# Shaping a nanobody against nucleoside 2-deoxyribosyltransferase

The target was a nucleoside 2-deoxyribosyltransferase from Eubacteriales, possibly a single domain of it.

Target sequence: MDRIYVAGFDVFYPDWKGKRYFEYQELCRKYDFEMQAQKAAPNEGRTLGEKVFLKNIHYIDSSDYVVANLNPFRGREPDSGTCFEIGYAYALGKKIYGYLEDGRTMMEKTGAGTDEQGFTVEDFDMPVNLMLGCSMTVIPGDLEHCLEQIREREQAERRV

Starting nanobody: QVQLVESGGGMVQPGGSLRLSCAASGFSISSKTLSWVRRAPGKGPEWVSTIRGPEGTTSYADSVKGRFTISRDNAKNTLYLQMNSLKPEDTALYYCTAWVSEDPKNPQDAVLYWGQGTQVTVSS

This is the structural model for those sequences.
């Protein structure tokens, strides 16, 4: 069973440690993924933040796949911690997929060539910043659809 | 050392009732997030119910709403699941789970612990 790291702001939902955690785990299992379970963090980290950081790094290290929630969090962009995790996973050569509901291009989302603060809007025909769009496969839809697409795309690749 | 020990399982006829207990040791269950999760033969874990926070906020899977009640006794450090109107599809190994920090100074570094489970069998 392939190991998968589920990245995203989802950990901030009030029900993350209850219903949502177990539902995500079952979704992963339905598509033959083992969602990375809790591991003991190295005690070498001194602060709570450092221990959590090292724990998440170890989850990514031990995963074959990363699936990332790219929906906006605290603004227009995806969660910044998730973006870091994508970059780390990319450097390790992990198989990375991301999902979001609004698949329109960055240009389409703003409706203009500049945003409300006057910054120019990138025009690379991507629904997210190019660093994210070029480092992974982006699947419009929800987590379940993304997991399904990973397996369907792998089967199509094997037939070639 | 964190331990969760389930008890109260057994065989019961459809429509019957059982009360499961989960005795916790090595941490206080007060304000923690605890869940019941079940596994039917040949299937993966299925979330049943959660109790969380100091107020004891509860939630239930649709398949058990109105029939099951999760509760806890902080003085006895014990989690409960009252199961009424039991059906054959409720047959499963029932696990108690808890999110517990291994470092009391770092409560946000919690790890999920599982008990060994208690078998519930509803004979049709």
């Amino acid at each position: 069973m392939d190991r998968i790291y589920v990245a995203g702001f989802d950990v901030f939902y009030p029900d993350w440690k209850g219903k949502r955690y177990f539902e995500y785990q079952e979704l992963c299992r339905k598509y033959d993924f083992e969602m990375q379970a809790q591991k003991a963090a190295p005690n070498e980290g001194r602060t709570l933040g450092e221990k959590v950081f090292l724990k998440n790094i170890h989850y990514i290290d031990s995963s074959d796949y990363v699936v990332a929630n790219l929906n906006p969090f605290r603004g227009r962009e995806p969660d910044s911690g998730t973006c870091f995790e994508i970059g780390y996973a990319y450097a390790l050569g992990k198989k990375i997929y991301g999902y979001l509901e609004d698949g329109r291009t960055m240009m389409e989302k703003t409706g203009a060539g500049t945003d409300e603060q006057g910054f120019t809007v990138e025009d690379f025909d991507m629904p997210v910043n190019l660093m994210l769009g070029c480092s992974m496969t982006v699947i419009p839809g929800d987590l379940e659809h993304c997991l399904e697409q990973i397996r369907e795309r792998e089967q199509a690749e094997r037939r070639v | 050392q964190v331990q969760l020990v389930e008890s109260g399982g057994g065989m019961v006829q459809p429509g019957g009732s059982l009360r499961l207990s989960c005795a916790a040791s090595g941490f206080s269950i007060s304000s923690k997030t605890l869940s019941w999760v079940r596994r039917a033969p040949g299937k993966g874990p299925e979330w049943v119910s959660t109790i969380r926070g100091p107020e004891g906020t509860t939630s239930y899977a649709d398949s058990v709403k109105g029939r099951f009640t999760i509760s806890r006794d902080n003085a006895k450090n014990t989690l409960y699941l009252q199961m009424n109107s039991l059906k054959p599809e409720d047959t499963a190994l029932y696990y108690c789970t808890a999110w517990v920090s291994e470092d009391p100074k770092n409560p946000q570094d919690a790890v999920l612990y599982w008990g060994q489970g208690t078998q519930v069998t509803v004979s049709s």

The target site combined helices and loops, offering aromatic Y21 and F22, aliphatic L48, and lysines including K17, K51 and K55. Numbering runs sequentially along each chain, without an antibody scheme. Every structure and outcome here came from prediction, and none from an experiment.

## CDR3 beside the target's K17 and Y21

Step 1 changed W to Q at position 99 and D to E at position 103, both in CDR3, and was predicted to bind far worse than the start, the first incumbent (best design so far). W99 had hydrogen-bonded to the target's K17 backbone and rested against K17, Y21 and Q38, while D103 formed a salt bridge with target K51. The mutant could not be placed reliably.

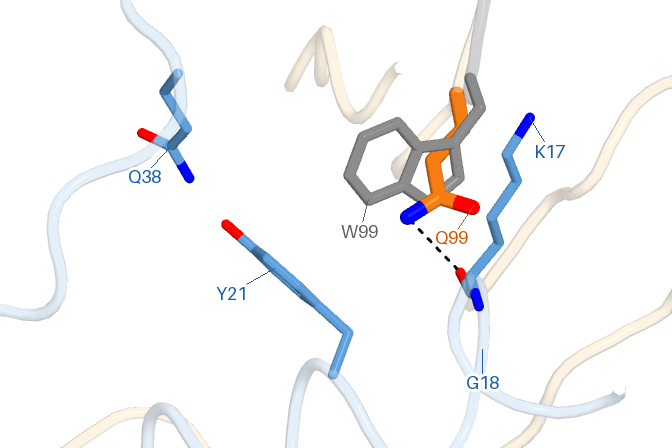
W to Q at position 99, with the old side chain gray, the new one orange, and target K17, Y21 and Q38 blue. Each close-up shows one of several predicted models, with close polar atoms joined by dashes; the text goes by what most predictions agree on, which may be fewer bonds.

Step 2, W to L at position 99 alone, was strongly disfavored by the calculation. Again no dependable pose emerged. Leucine is hydrophobic but lacks tryptophan's broad ring and hydrogen-bond donor, suggesting that greasiness alone was insufficient here.

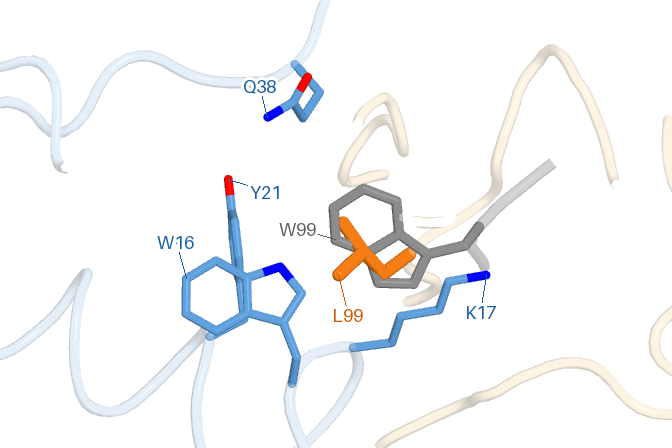
W to L at position 99, beside target W16, K17, Y21 and Q38.

## CDR3 along the target's L48 to K55 helix

In step 3, Q to V at position 108 and D to Q at position 109 left predicted binding about the same, so the incumbent stayed. Position 108 remained marginal, while 109 traded its salt bridge with target K55 for packing against L48, K51 and V52. That packing, with a new backbone hydrogen bond from binder L112 to target Q38, may have offset the loss.

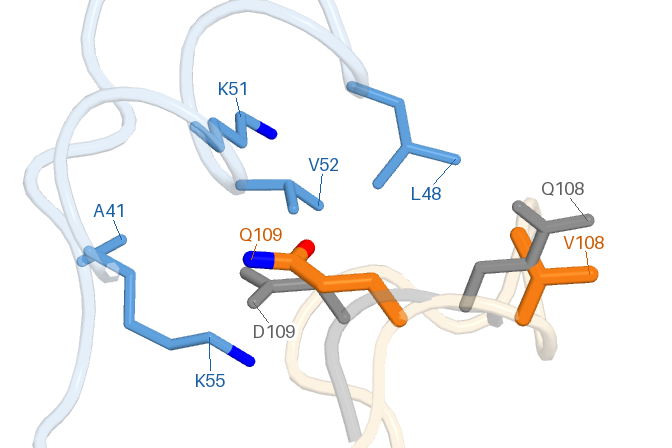
Q to V at position 108 and D to Q at position 109, near target L48, K51, V52 and K55.

Step 4, D to E at position 109 with V to D at position 111, was predicted to strengthen binding and became the incumbent. E109 only grazed the helix, but position 111, formerly against target Q38, took over the salt bridge to K55. It may have been the better place from which to reach that lysine.

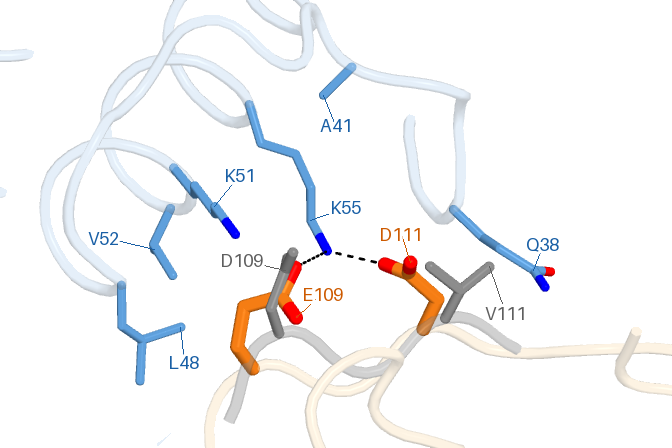
D to E at position 109 and V to D at position 111, with target Q38, L48, V52 and K55.

Step 5 combined D to H at position 111 with L to T at position 112, a pair predicted to be very harmful. The bridge to target K55 vanished, and the small, polar threonine scarcely reached target Y21 and F22, where leucine had nestled. Either loss could have mattered.

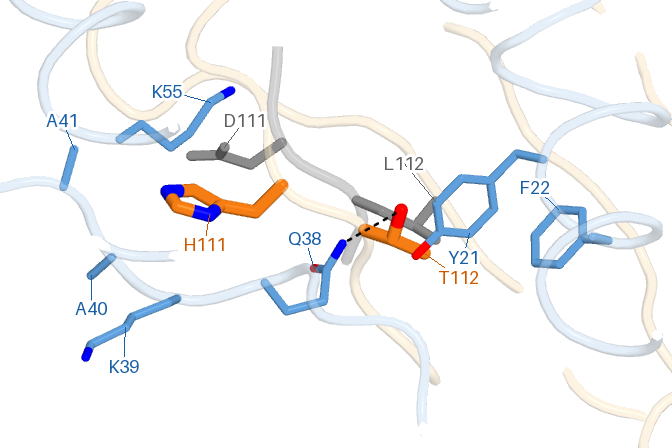
D to H at position 111 and L to T at position 112, near target Y21, F22, Q38 and K55.

The calculation disfavored step 6, E to D at position 109 with D to T at position 111. The bridge to target K55 moved back to 109, leaving T111 in faint contact with target A40. This again suggested that the charge served better at 111.

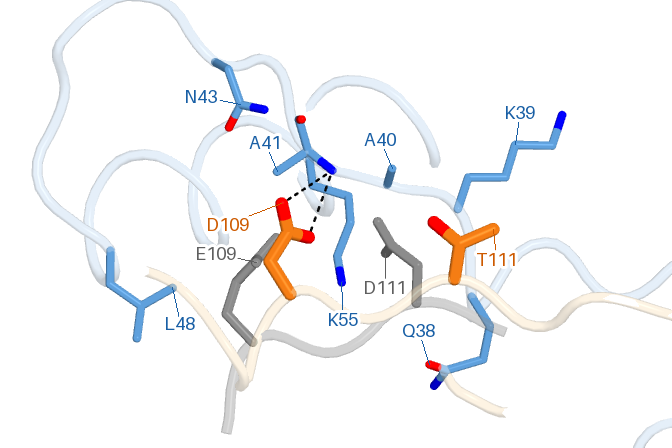
E to D at position 109 and D to T at position 111, with target A40, L48 and K55.

## The target's aromatic patch, K17 and L48

Step 7, N to W at position 106 and L to Y at position 112, was predicted to weaken binding greatly. N106 had leaned on target L48, whereas tryptophan found no stable partner. Y112 kept the aromatic contacts and hydrogen-bonded to the target's K17 backbone, but the binder shifted, losing W99's bond to that backbone and D111's salt bridge. The added bulk may not have fitted.

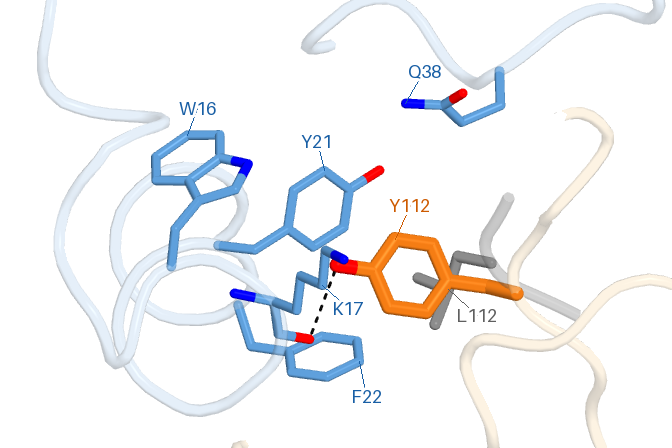
L to Y at position 112, beside target K17, Y21 and F22.

Step 8 changed T to Y at position 33, in CDR1, and N to V at position 106, and was predicted to bind far worse. The positions kept their respective target partners, K17 and L48, so the contacts did not explain the drop.

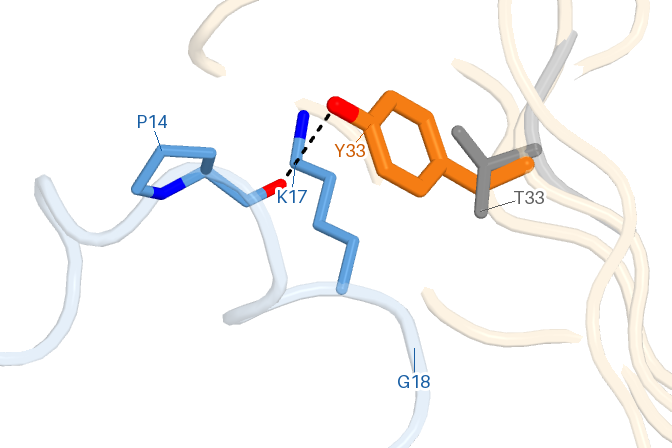
T to Y at position 33, near target P14, K17 and G18.

In step 9, N to L at position 106 with L to A at position 112 was heavily disfavored by the calculation. No trustworthy pose was found. Alanine plausibly left target Y21 and F22 uncovered, although the two mutations' effects could not be separated.

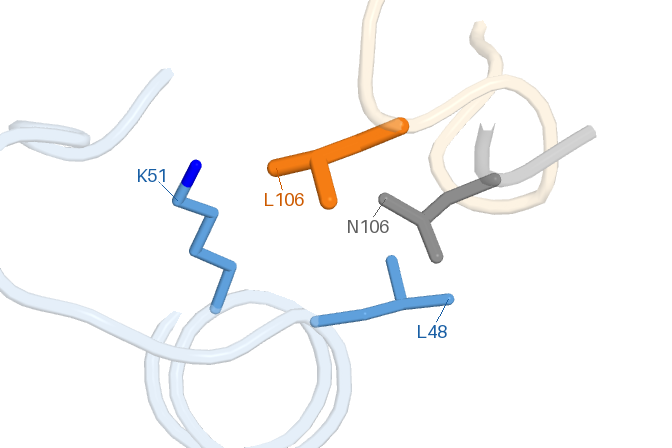
N to L at position 106, with target L48 and K51.

## The middle of CDR3, between the target's K17 and K55

Step 10, A to G at position 110, was predicted to be helpful and joined E109 and D111 in the incumbent. Alanine had only brushed target K17 and K55, whereas glycine's backbone hydrogen-bonded to K55. Binder E102 gained a salt bridge to target K51, and P107 and Q108 reached target F12 and V11 respectively, while N106 loosened from target L48. Glycine's backbone freedom probably let the loop resettle.

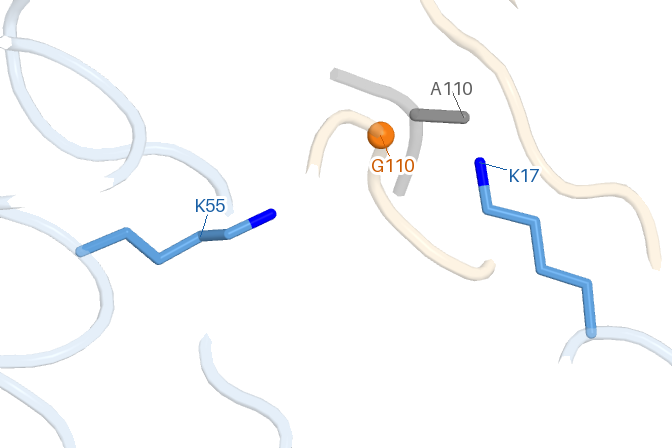
A to G at position 110, with target K17 and K55.

Step 11, N to I at position 106, was predicted to be harmless but no real gain, and was not kept. Isoleucine restored packing against target L48, which apparently counted for little by itself.

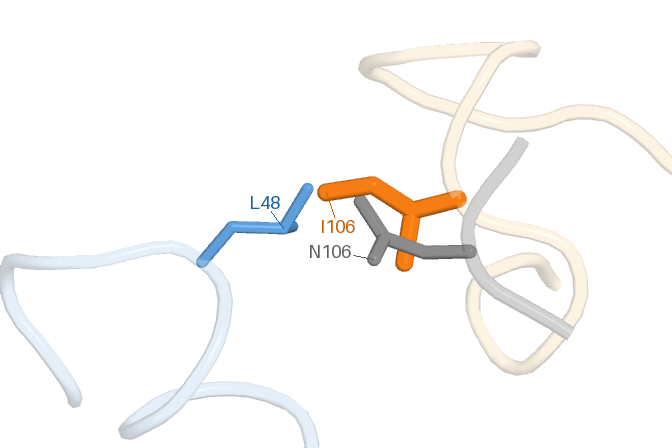
N to I at position 106, beside target L48.

The calculation favored step 12, N to V at position 106 with E to D at position 109, making it the incumbent. Valine settled against target L48, a natural hydrophobic pairing. D109 kept the backbone hydrogen bond to target K17 and the L48 contact that E109 had by then acquired, but no longer lay against V52. Since isoleucine had also reached L48 without benefit, that contact alone did not explain the gain.

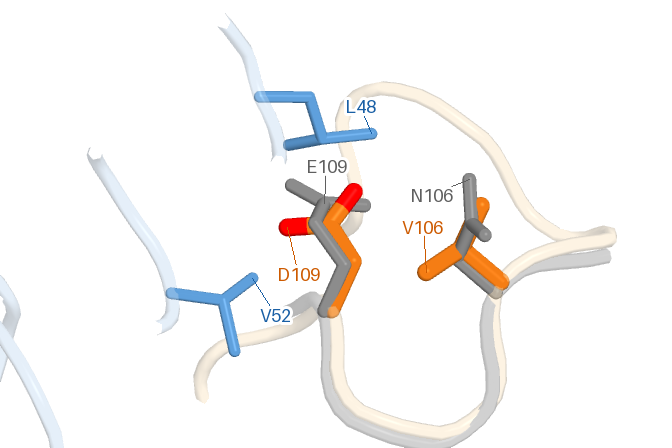
N to V at position 106 and E to D at position 109, near target L48 and V52.

Step 13, D to A at position 109 and Y to D at position 113, was predicted to bind worse. Alanine preserved the contacts at 109, and 113 exchanged packing against target K39 for a salt bridge with it. However, binder E102 lost its hold on target L48 and K51, perhaps outweighing the new ion pair.

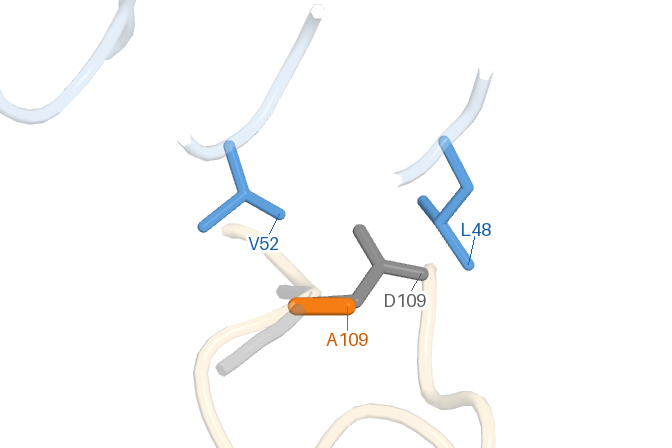
D to A at position 109, with target L48 and V52.

Weaker binding was also predicted for step 14, D to Q at position 109 with G to D at position 110. D110 kept the backbone bond to target K55 and added a salt bridge to K17. Yet Q109 lost its backbone bond to target K17, and binder P107 and Q108 left target F12. The new charge pair may have cost the loop its fit.

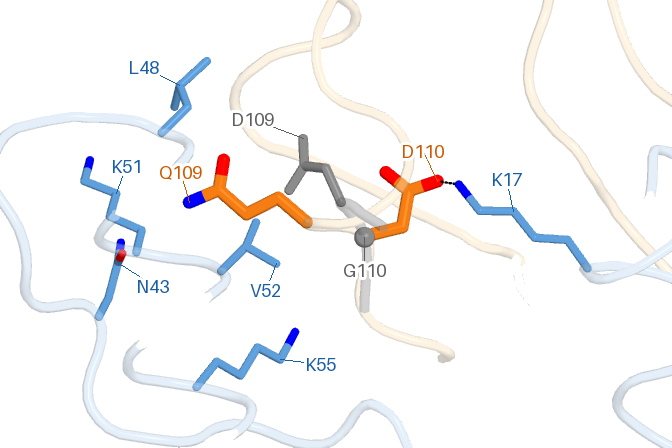
D to Q at position 109 and G to D at position 110, near target K17, L48, K51 and K55.

## The flanks of CDR3, facing the target's Y21, F22 and K51

Step 15 made T to V at position 33 and L to E at position 112, and was predicted to be severely harmful. V33 still met target K17, while E112 stayed against target Y21 and F22 and even hydrogen-bonded to Y21. Binder T50 lost contact with target G18. Burying a charge against aromatic rings was a likely cost, though a contribution from position 33 could not be excluded.

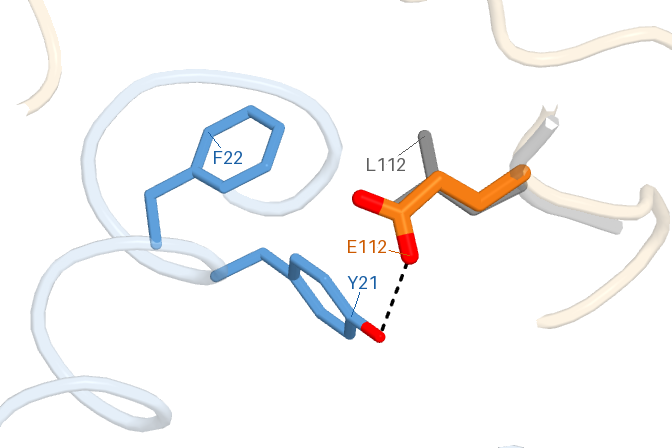
L to E at position 112, beside target Y21 and F22.

Step 16, E to P at position 102, was disfavored by the calculation. Glutamate had lain against target L48 and paired with K51, whereas proline merely skimmed target N43. Binder P107 and Q108 also lost target F12, and new polar contacts from Q108 and D109 apparently did not compensate. Both the missing charge and proline's rigidity may have contributed.

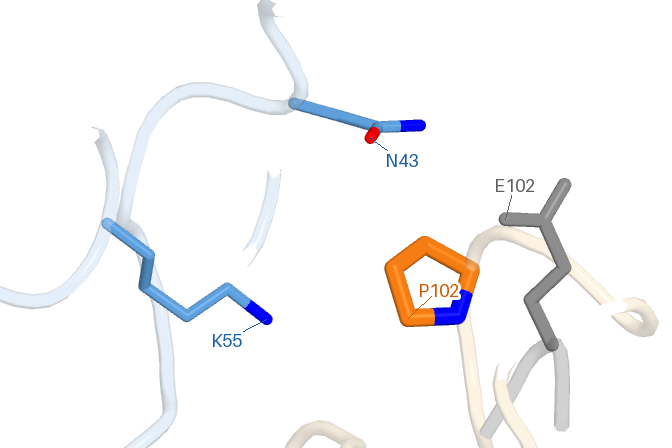
E to P at position 102, with the old binder laid onto the new pose near target N43 and K55.

## The whole interface

The best design overall came from step 12 and was predicted to bind far better than the start. It carried N to V at position 106, A to G at position 110 and V to D at position 111, with position 109 back at its original aspartate.

Final nanobody: QVQLVESGGGMVQPGGSLRLSCAASGFSISSKTLSWVRRAPGKGPEWVSTIRGPEGTTSYADSVKGRFTISRDNAKNTLYLQMNSLKPEDTALYYCTAWVSEDPKVPQDGDLYWGQGTQVTVSS

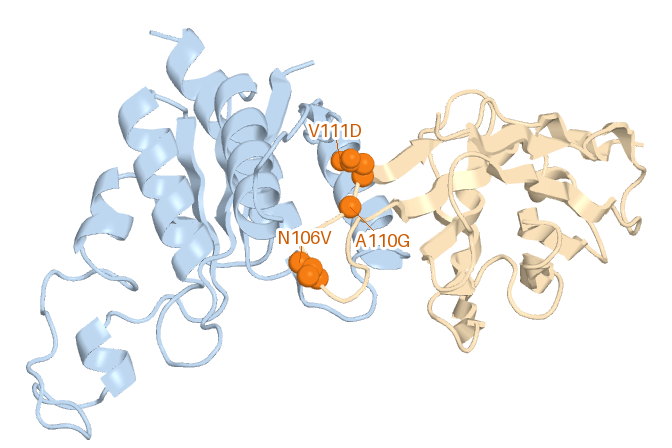
The final complex, with the target pale blue, the binder pale orange, and side chains differing from the start as orange spheres.

The predictions favored a hydrophobic core over the target's aromatic patch: tryptophan at binder position 99, against target K17 and Y21, and leucine at 112, against Y21 and F22. Binder S35, V37, W47, T97 and W114 also surrounded F22 but were never varied. Every design that replaced binder L112 or T33 was predicted to bind far worse, although each carried a second mutation.

Around that core, the predictions favored acidic side chains at binder positions 102 and 111, facing target K51 and K55, and glycine at 110. Valine at 106 and aspartate at 109 were favored as a pair beside target L48. The changes to avoid were shrinking W99, putting proline at 102, and probably making 112 smaller, bulkier or charged. A new salt bridge or hydrogen bond did not ensure better predicted binding when established contacts were lost along with it.